Biochemist: The target is the ATP synthase epsilon chain from an unclassified Actinomycetales bacterium: MAGKTLRVDVVSPTGVVWSGEASQVTVPSEAGSLGVLPGREPVLAVLKEGDVRVFAGGGSQDLPISGGFVSVDDDVVTVVTSDPTTLAEFAADQAAATEEA

The starting binder is a nanobody, numbered sequentially along its chain: QVQLQESGGGLVQSGGSLRLSCAASRNLSIFKRMGWYRQAPGNQRELVASISSGGVINYVDSVKGRFTISRDIAENTVYLQMNSLNPEDTAVYYCKGQEAVLGFRISYWGKGTQVTVSS

Structure prediction before any mutation:
């Protein structure tokens, strides 16, 4: 009935981090991983550190966040987050790659 | 939105070669790191090879000397040349690109391409 897509915005105080359409979004809610499909009843949930996962176009996107909240209504998913996830994870990946060389 | 599209998978005999391509819908310069991952049935997705924006390359030990990652910035494409293939290389191969936006690291994944190595 509703379209087979969600409208997704991931925002921070400094701007829009990601925006687009998705067939499914998974968010790291404090109560456990929360999956959102088109047609879902309205929900507002608090998010913990983890990945926002967006599935679209046969592919997917992973967006690590430190926390925030998600609002779902009328197939519009808005994730509000304040801080990027740890830069230490990114630096560790780079350091490990360098040491292997 | 960024889209990654893998191609070049297929069936090949042991000892054979394949070249995978990953076409990006955006300029490759937006990615801090791109790479290839693979997932065999029942296993976790594992890193195979990656290349940073500065050209730093990393390979998992099991493919060193057999696989070569490269890129063509003008064509927005990353390649994985796979030589001396063996049945243990059978998996779905995924292209990954990692972008930084406002300090957030966003990982983009393609849909994958199947590689099957027969004995």
């Amino acid at each position: 009935m509703a379209g087979k897509t969600l409208r997704v915005d991931v925002v921070s105080p400094t701007g829009v981090v990601w925006s687009g359409e998705a067939s499914q979004v998974t968010v790291p809610s404090e109560a456990g991983s929360l999956g959102v499909l088109p047609g879902r009843e309205p929900v507002l949930a608090v998010l913990k550190e983890g990945d926002v996962r967006v599935f679209a176009g046969g592919g997917s996107q992973d967006l690590p966040i430190s926390g925030g909240f998600v609002s779902v209504d009328d197939d519009v998913v808005t994730v509000v987050t304040s801080d990027p996830t740890t830069l230490a994870e990114f630096a560790a990946d780079q350091a490990a790659a360098t040491e292997e060389a | 939105q960024v889209q990654l599209q893998e191609s070049g998978g297929g069936l090949v005999q042991s000892g054979g070669s394949l070249r995978l391509s990953c076409a990006a819908s955006r300029n490759l310069s937006i990615f801090k790191r791109m790479g290839w991952y693979r997932q065999a049935p029942g296993n976790q997705r594992e890193l195979v090879a990656s290349i940073s924006s500065g050209g730093v390359i990393n390979y998992v030990d099991s493919v060193k000397g057999r696989f070569t990652i490269s890129r063509d910035i003008a064509e927005n494409t990353v390649y994985l040349q796979m030589n001396s293939l063996n049945p243990e290389d059978t998996a779905v191969y995924y292209c990954k690109g990692q972008e930084a936006v406002l300090g957030f690291r966003i990982s983009y994944w393609g849909k994958g391409t199947q590689v099957t190595v027969s004995s």

Structural biologist: All the structures and outcomes here are predictions rather than measurements, and real binding may differ.

Biochemist: What happens with R105Y, in the binder's CDR3?

Structural biologist: The modelled interaction gets much weaker. Binder Arg105 forms a salt bridge with Glu89 on a target helix, whereas the tyrosine variant has no reliable placement. Losing that charge pairing is a plausible cause.

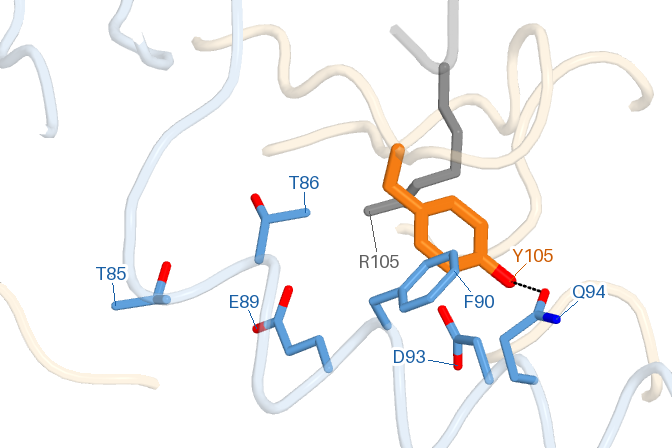
R105Y near target Glu89, Phe90 and Asp93, with the old side chain gray, the new one orange and target residues blue. These views use one predicted model apiece and draw its polar contacts as dashes; some don't hold up in repeat predictions, and the text doesn't count them.

Biochemist: And R105Y/I106F/Y108L?

Structural biologist: Again the modelled interaction is far weaker. Besides changing Arg105, this replaces binder Ile106, which rests against target Trp18 and Leu63, and binder Tyr108, which lies against target Gln61. No dependable pose emerges. R105Y is damaging alone, so we learn little about the other edits.

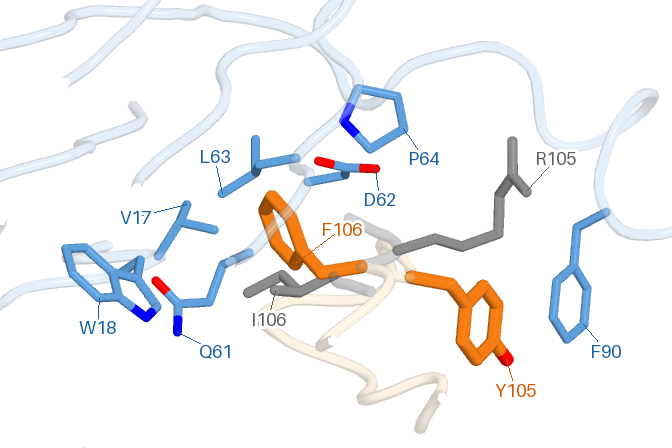
I106F and R105Y, overlaid on the earlier pose, near target Trp18, Leu63 and Phe90.

Biochemist: What about G103R, also in CDR3?

Structural biologist: That strengthens the modelled interaction and becomes the incumbent, our best design so far. Binder Gly103 only grazes target Pro84. Arginine lies against that loop residue, hydrogen bonds to its backbone and forms a salt bridge with target Glu89. Its length and positive tip seem well suited to spanning the loop and the acidic helix.

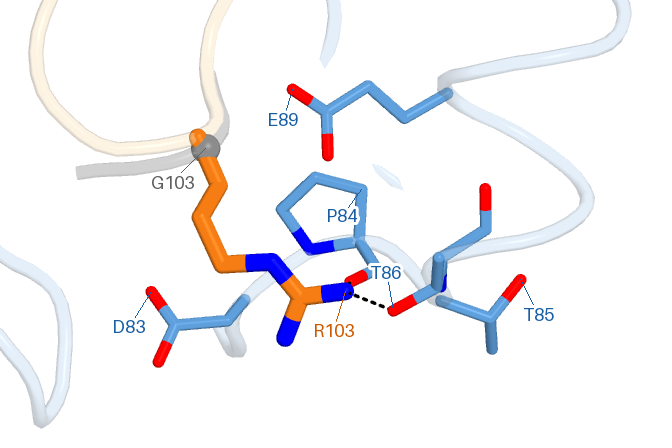
G103R beside target Asp83, Pro84 and Glu89.

Biochemist: How does R105E fare on that incumbent?

Structural biologist: It weakens the modelled interaction sharply. Binder Arg105 now pairs with both Glu89 and Asp93 of the target. Glutamate would bring a negative charge to those acids, and repulsion probably explains why the binder's position becomes uncertain.

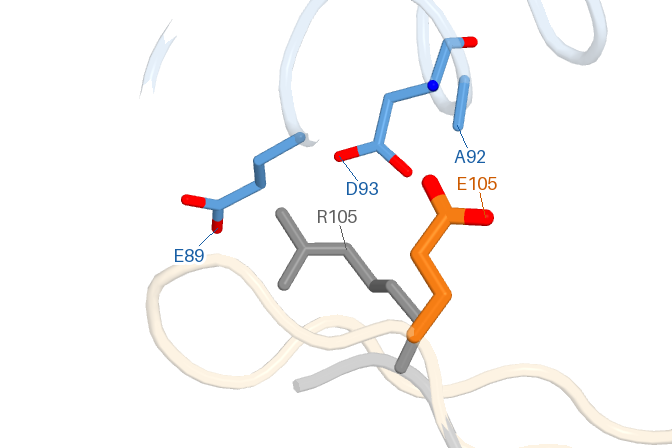
R105E, overlaid on the earlier pose, near target Glu89, Ala92 and Asp93.

Biochemist: Next is L102P/R105V/I106L.

Structural biologist: The modelled interaction is much weaker, with no trustworthy pose. In the incumbent, binder Leu102 covers target Thr14, Gly15 and Val17, while binder Ile106 meets target Val17, Trp18 and Leu63. Proline could distort CDR3, and valine cannot make Arg105's salt bridges, but the effects cannot be separated.

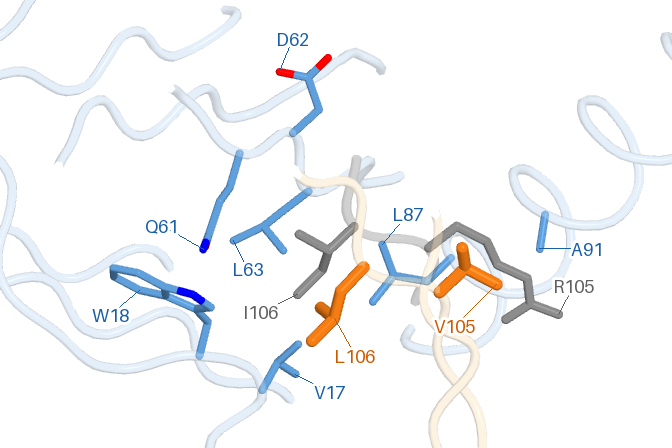
R105V and I106L near target Val17, Trp18 and Leu63.

Biochemist: What does Y108N do, toward the end of CDR3?

Structural biologist: It gives a stronger modelled interaction and is carried forward. Binder Tyr108 lies against Gln61 on a target strand, while the smaller asparagine just brushes Ser60 and Gln61. Binder Arg103 also loses its salt bridge to target Glu89, and binder Ile106 leaves target Trp18. The contacts don't explain the gain.

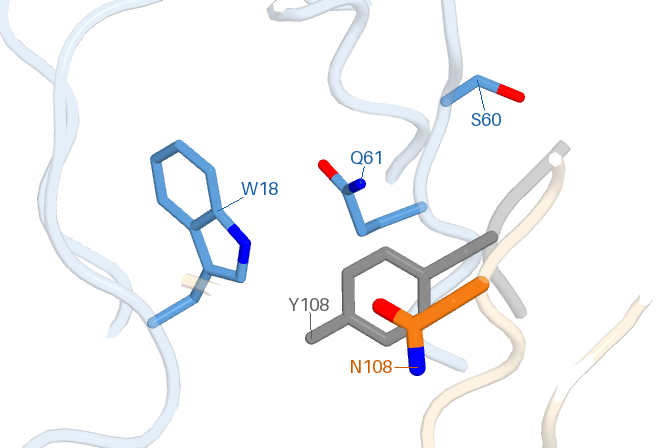
Y108N beside target Trp18, Ser60 and Gln61.

Biochemist: And Y59F/L102N/N108E, which extends into CDR2?

Structural biologist: The modelled interaction weakens greatly, and the binder cannot be placed with confidence. Its Tyr59 has no consistent target contact, and its Asn108 only a light one. Making Leu102 polar may spoil its fit against target Thr14 and Gly15, though any of these edits could contribute.

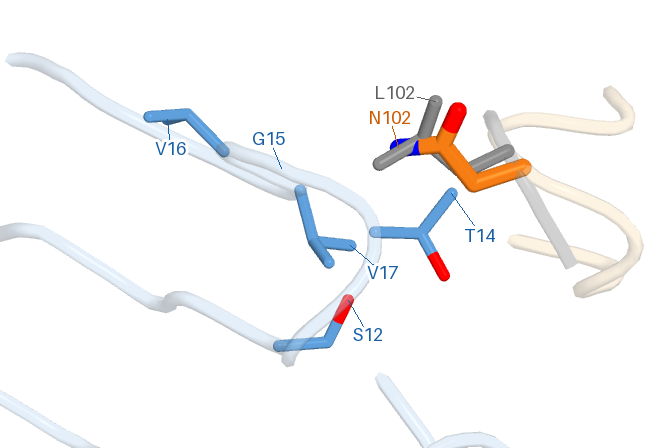
L102N, overlaid on the earlier pose, near target Thr14, Gly15 and Val17.

Biochemist: What comes of R105W/N108Y?

Structural biologist: A much weaker modelled interaction. In this incumbent, binder Arg105 rests against target Phe90 and forms a salt bridge with Asp93. Removing its charge while restoring the ring at binder position 108 leaves the pose unresolved.

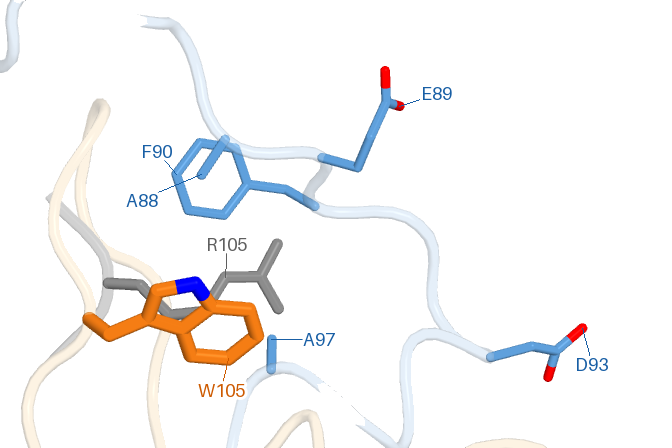
R105W near target Glu89, Phe90 and Asp93.

Biochemist: And R105W by itself?

Structural biologist: The modelled interaction is far weaker here too, so this edit is enough to cause such a drop. With no credible pose to inspect, I can only infer that this version of the binder relies on Arg105 pairing with target Asp93.

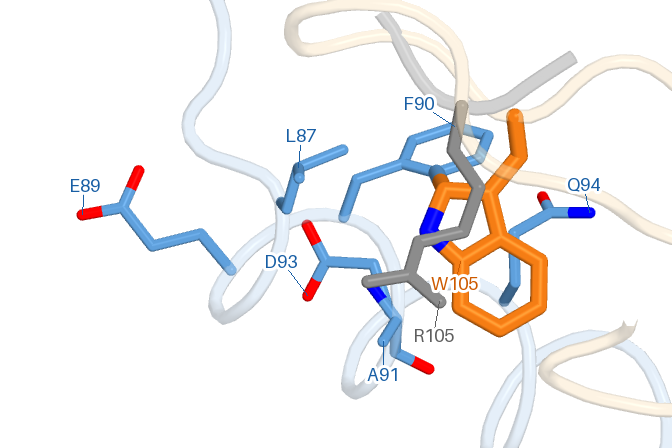
R105W alone, near target Glu89, Phe90, Asp93 and Gln94.

Biochemist: How about Q98L/A100R/V101I, earlier in CDR3?

Structural biologist: The modelled interaction gets stronger, making this the incumbent. Binder Gln98 only skims target Asp93, whereas leucine settles against Ala96, a nonpolar spot on the helix. Binder Ala100 has no steady contact, but arginine reaches target Glu89 for a salt bridge. Binder Ile101 keeps valine's contact with target Val17.

Farther away, target Glu99 gains a hydrogen bond, a side-chain contact and a salt bridge from binder Tyr37, Leu47 and Lys96, respectively. The credit belongs to the edits as a group.

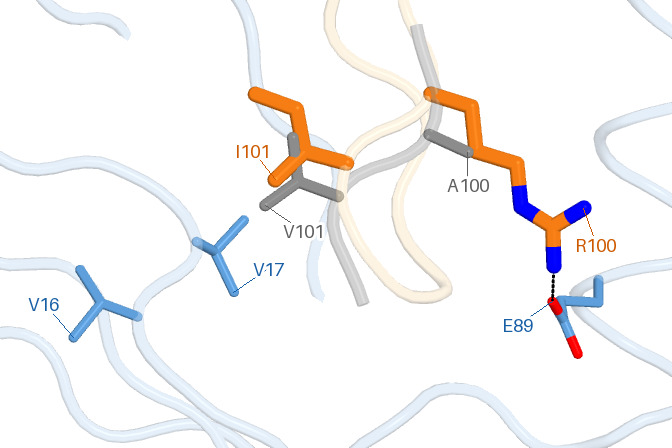
V101I and A100R with target Val16, Val17 and Glu89.

Biochemist: What if N108Y now puts the tyrosine back?

Structural biologist: The modelled interaction weakens, so asparagine stays. Tyrosine again lies against target Gln61, and binder Ile106 trades Gln61 for Trp18. Binder Gln1 shifts its backbone hydrogen bond partner from target Ser19 to Glu21, and binder Arg105 loses its salt bridge with target Glu89. The ring may nudge its neighbours into a less favorable arrangement.

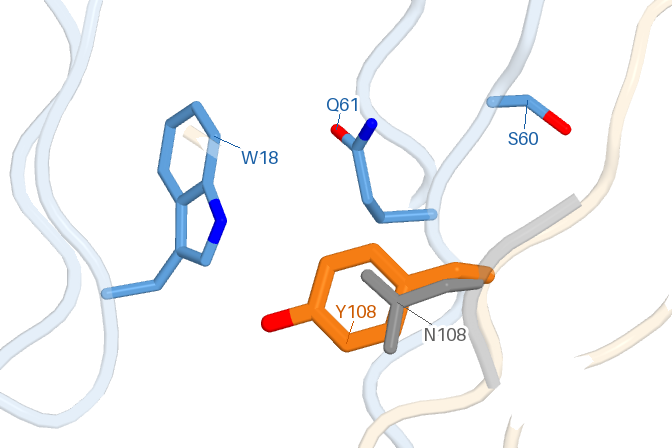
N108Y beside target Trp18, Ser60 and Gln61.

Biochemist: What is the effect of F104S, in the middle of CDR3?

Structural biologist: The modelled interaction becomes much weaker. Binder Phe104 nestles among target Ser12, Val17, Leu63, Thr81, Asp83 and Pro84, where strands meet a loop. Small, polar serine cannot fill that space, and no reliable pose remains. That suggests the ring is an anchor.

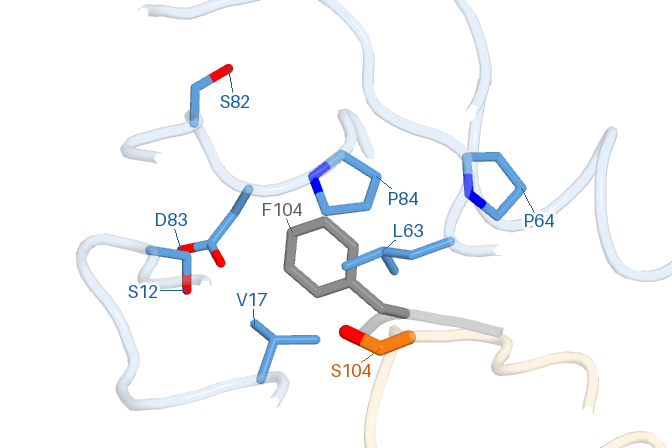
F104S, overlaid on the earlier pose, among target Ser12, Val17, Leu63, Asp83 and Pro84.

Biochemist: And V56T/R105W, pairing a CDR2 edit with one in CDR3?

Structural biologist: This step strengthens the modelled interaction, and both edits are kept. Neither valine nor threonine at binder position 56 has a steady target contact. Binder Trp105 gives up arginine's salt bridges with target Glu89 and Asp93, but lies along Ala92, Asp93 and Ala96 and hydrogen bonds to Asp93. Binder Arg100 adds a salt bridge to target Asp93, while binder Tyr37 loses its bond to target Glu99.

Biochemist: Why would tryptophan behave differently now?

Structural biologist: Perhaps Arg100, absent before, takes over the charge pairing and frees position 105 to cover the helix's alanines. That is an inference, since other residues have changed too and V56T is never tried alone.

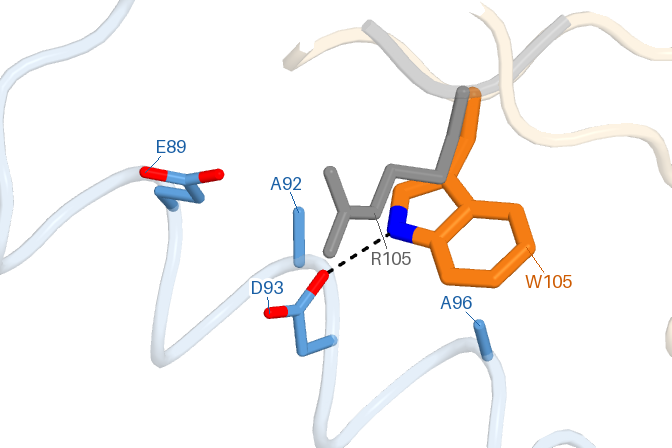
R105W with target Glu89, Ala92, Asp93 and Ala96.

Biochemist: What about K32N/S50Q/N108K, one edit in each CDR?

Structural biologist: The modelled interaction loses much of its strength, and the pose is uncertain. Binder Lys32 only grazes target Ala96 and Ala97, binder Ser50 has no regular partner, and binder Asn108 touches its strand lightly. Such sparse contacts don't account for the drop.

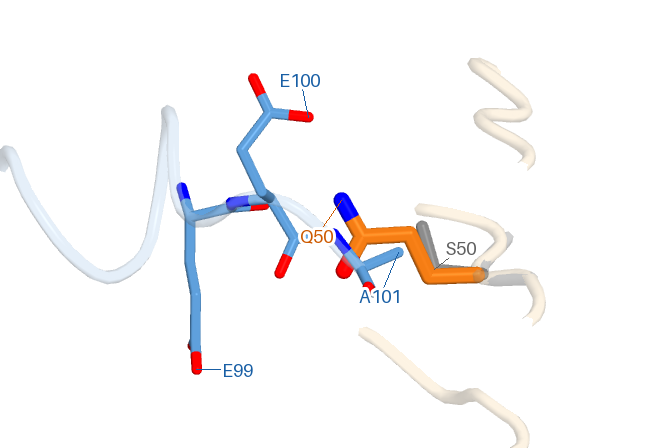
S50Q, overlaid on the earlier pose, near target Glu99, Glu100 and Ala101.

Biochemist: How does R103G/W105Y/N108Y turn out?

Structural biologist: The modelled interaction is much weaker, and the binder shifts. In the incumbent, its Arg103 engages target Asp83, Pro84 and Glu89, but glycine merely brushes Pro84. Binder Tyr105 leaves the helix for faint contact with target Asp62, Leu63 and Pro64, and Tyr108 rests on target Gln61. Binder Leu98 and Arg100 lose their helix contacts too, so the edits together appear to release that side of the interface.

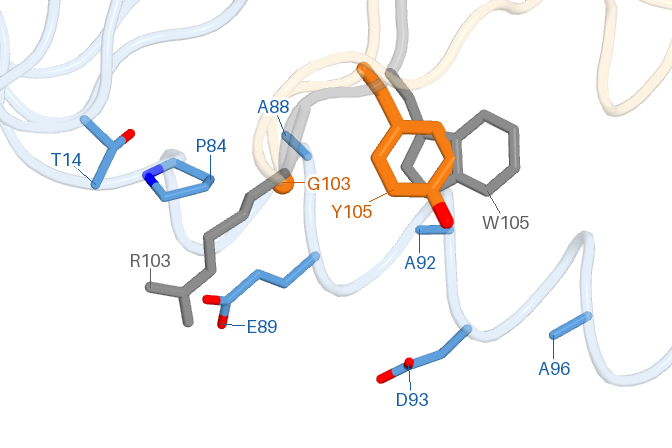
W105Y and R103G with target Pro84, Glu89, Ala92, Asp93 and Ala96.

Biochemist: And L98Y/I101V/S107D?

Structural biologist: They greatly weaken the modelled interaction, leaving no convincing placement. Binder Leu98 and Ile101 normally touch target Ala96 and Val17, respectively, and binder Ser107 makes a backbone-to-backbone hydrogen bond with target Asp62. Aspartate could keep that bond in principle, but would sit beside another acid. Tyrosine might also crowd the helix; neither explanation is isolated.

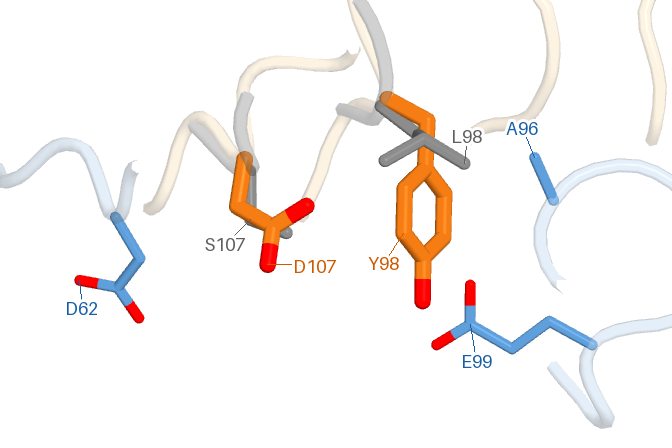
L98Y and S107D, overlaid on the earlier pose, near target Asp62, Ala96 and Glu99.

Biochemist: What happens with I101V/L102G?

Structural biologist: The modelled interaction gets far weaker, with the pose again in doubt. Both edits trim binder side chains touching target Val17, and Leu102 also covers Thr14 and Gly15. Valine works at 101 in earlier incumbents, so I suspect the glycine, which removes nonpolar surface and may loosen the loop.

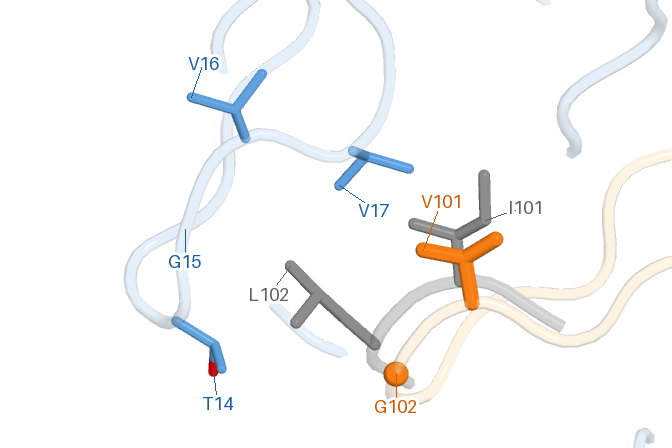
L102G and I101V, overlaid on the earlier pose, near target Thr14, Gly15 and Val17.

Biochemist: And W105A?

Structural biologist: That weakens the modelled interaction. Binder Trp105's contacts with target Ala92, Asp93 and Ala96 disappear, including the hydrogen bond, and alanine only skims target Asp62 and Pro64. This single edit supports the idea that the large ring contributes in the incumbent.

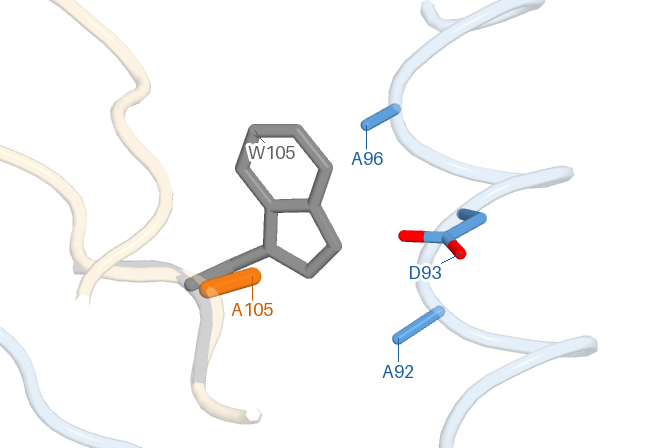
W105A near target Ala92, Asp93 and Ala96.

Biochemist: What does N108I do?

Structural biologist: It leaves the modelled interaction about the same, so the incumbent stands. Binder Ile108 sits more closely against target Gln61 than asparagine does, while binder Ile106 loses contact with that residue. The changes may offset each other.

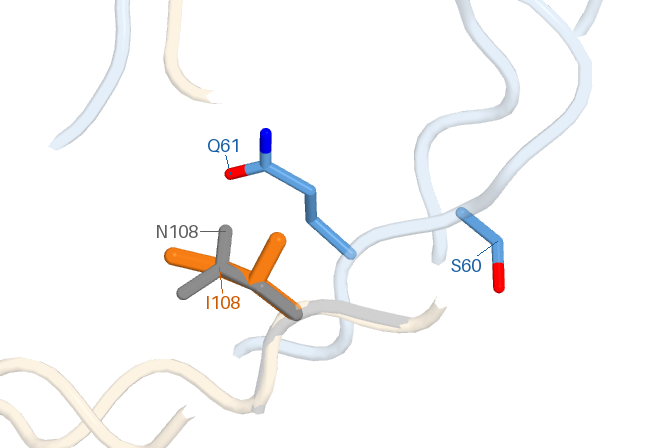
N108I beside target Ser60 and Gln61.

Biochemist: Which design is best overall?

Structural biologist: The one carrying V56T/Q98L/A100R/V101I/G103R/R105W/Y108N. Its modelled interaction is far stronger than the starting design's, and its interface is predicted with confidence.

Its sequence is: QVQLQESGGGLVQSGGSLRLSCAASRNLSIFKRMGWYRQAPGNQRELVASISSGGTINYVDSVKGRFTISRDIAENTVYLQMNSLNPEDTAVYYCKGLERILRFWISNWGKGTQVTVSS

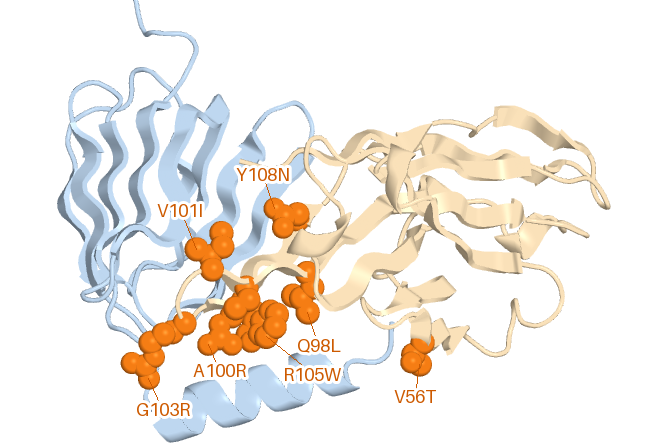
The final complex, with the target pale blue, the binder pale orange and side chains that differ from the start as orange spheres.

Biochemist: So what does this target want from a binder?

Structural biologist: The predictions favor a CDR3 that joins the target's strands to its acidic helix. On the strand side, they favor a large nonpolar anchor, binder Phe104, with aliphatic residues at 101, 102 and 106 covering the area around target Val17 and Leu63. Binder Ser107 and framework Trp109 add backbone hydrogen bonds to target Asp62 and Ser60.

At the helix, they favor positive charge facing target Glu89 and Asp93, supplied by binder Arg100 and Arg103. Binder Leu98 and Trp105 cover the neighbouring alanines, and CDR1's Arg33 hydrogen bonds to the backbone of target Ala96 and Ala97. Tryptophan at 105 is favored only in the later background, which includes Arg100 and Thr56; in earlier designs, every replacement tried for Arg105 is costly.

At binder position 108, asparagine is preferred to tyrosine, and isoleucine does about as well as asparagine. The predictions argue against a small polar residue at 104, an acid at 105 and shrinking Trp105 to alanine. Less certainly, because those edits come in groups, they discourage giving up Leu102 or placing an acid beside target Asp62.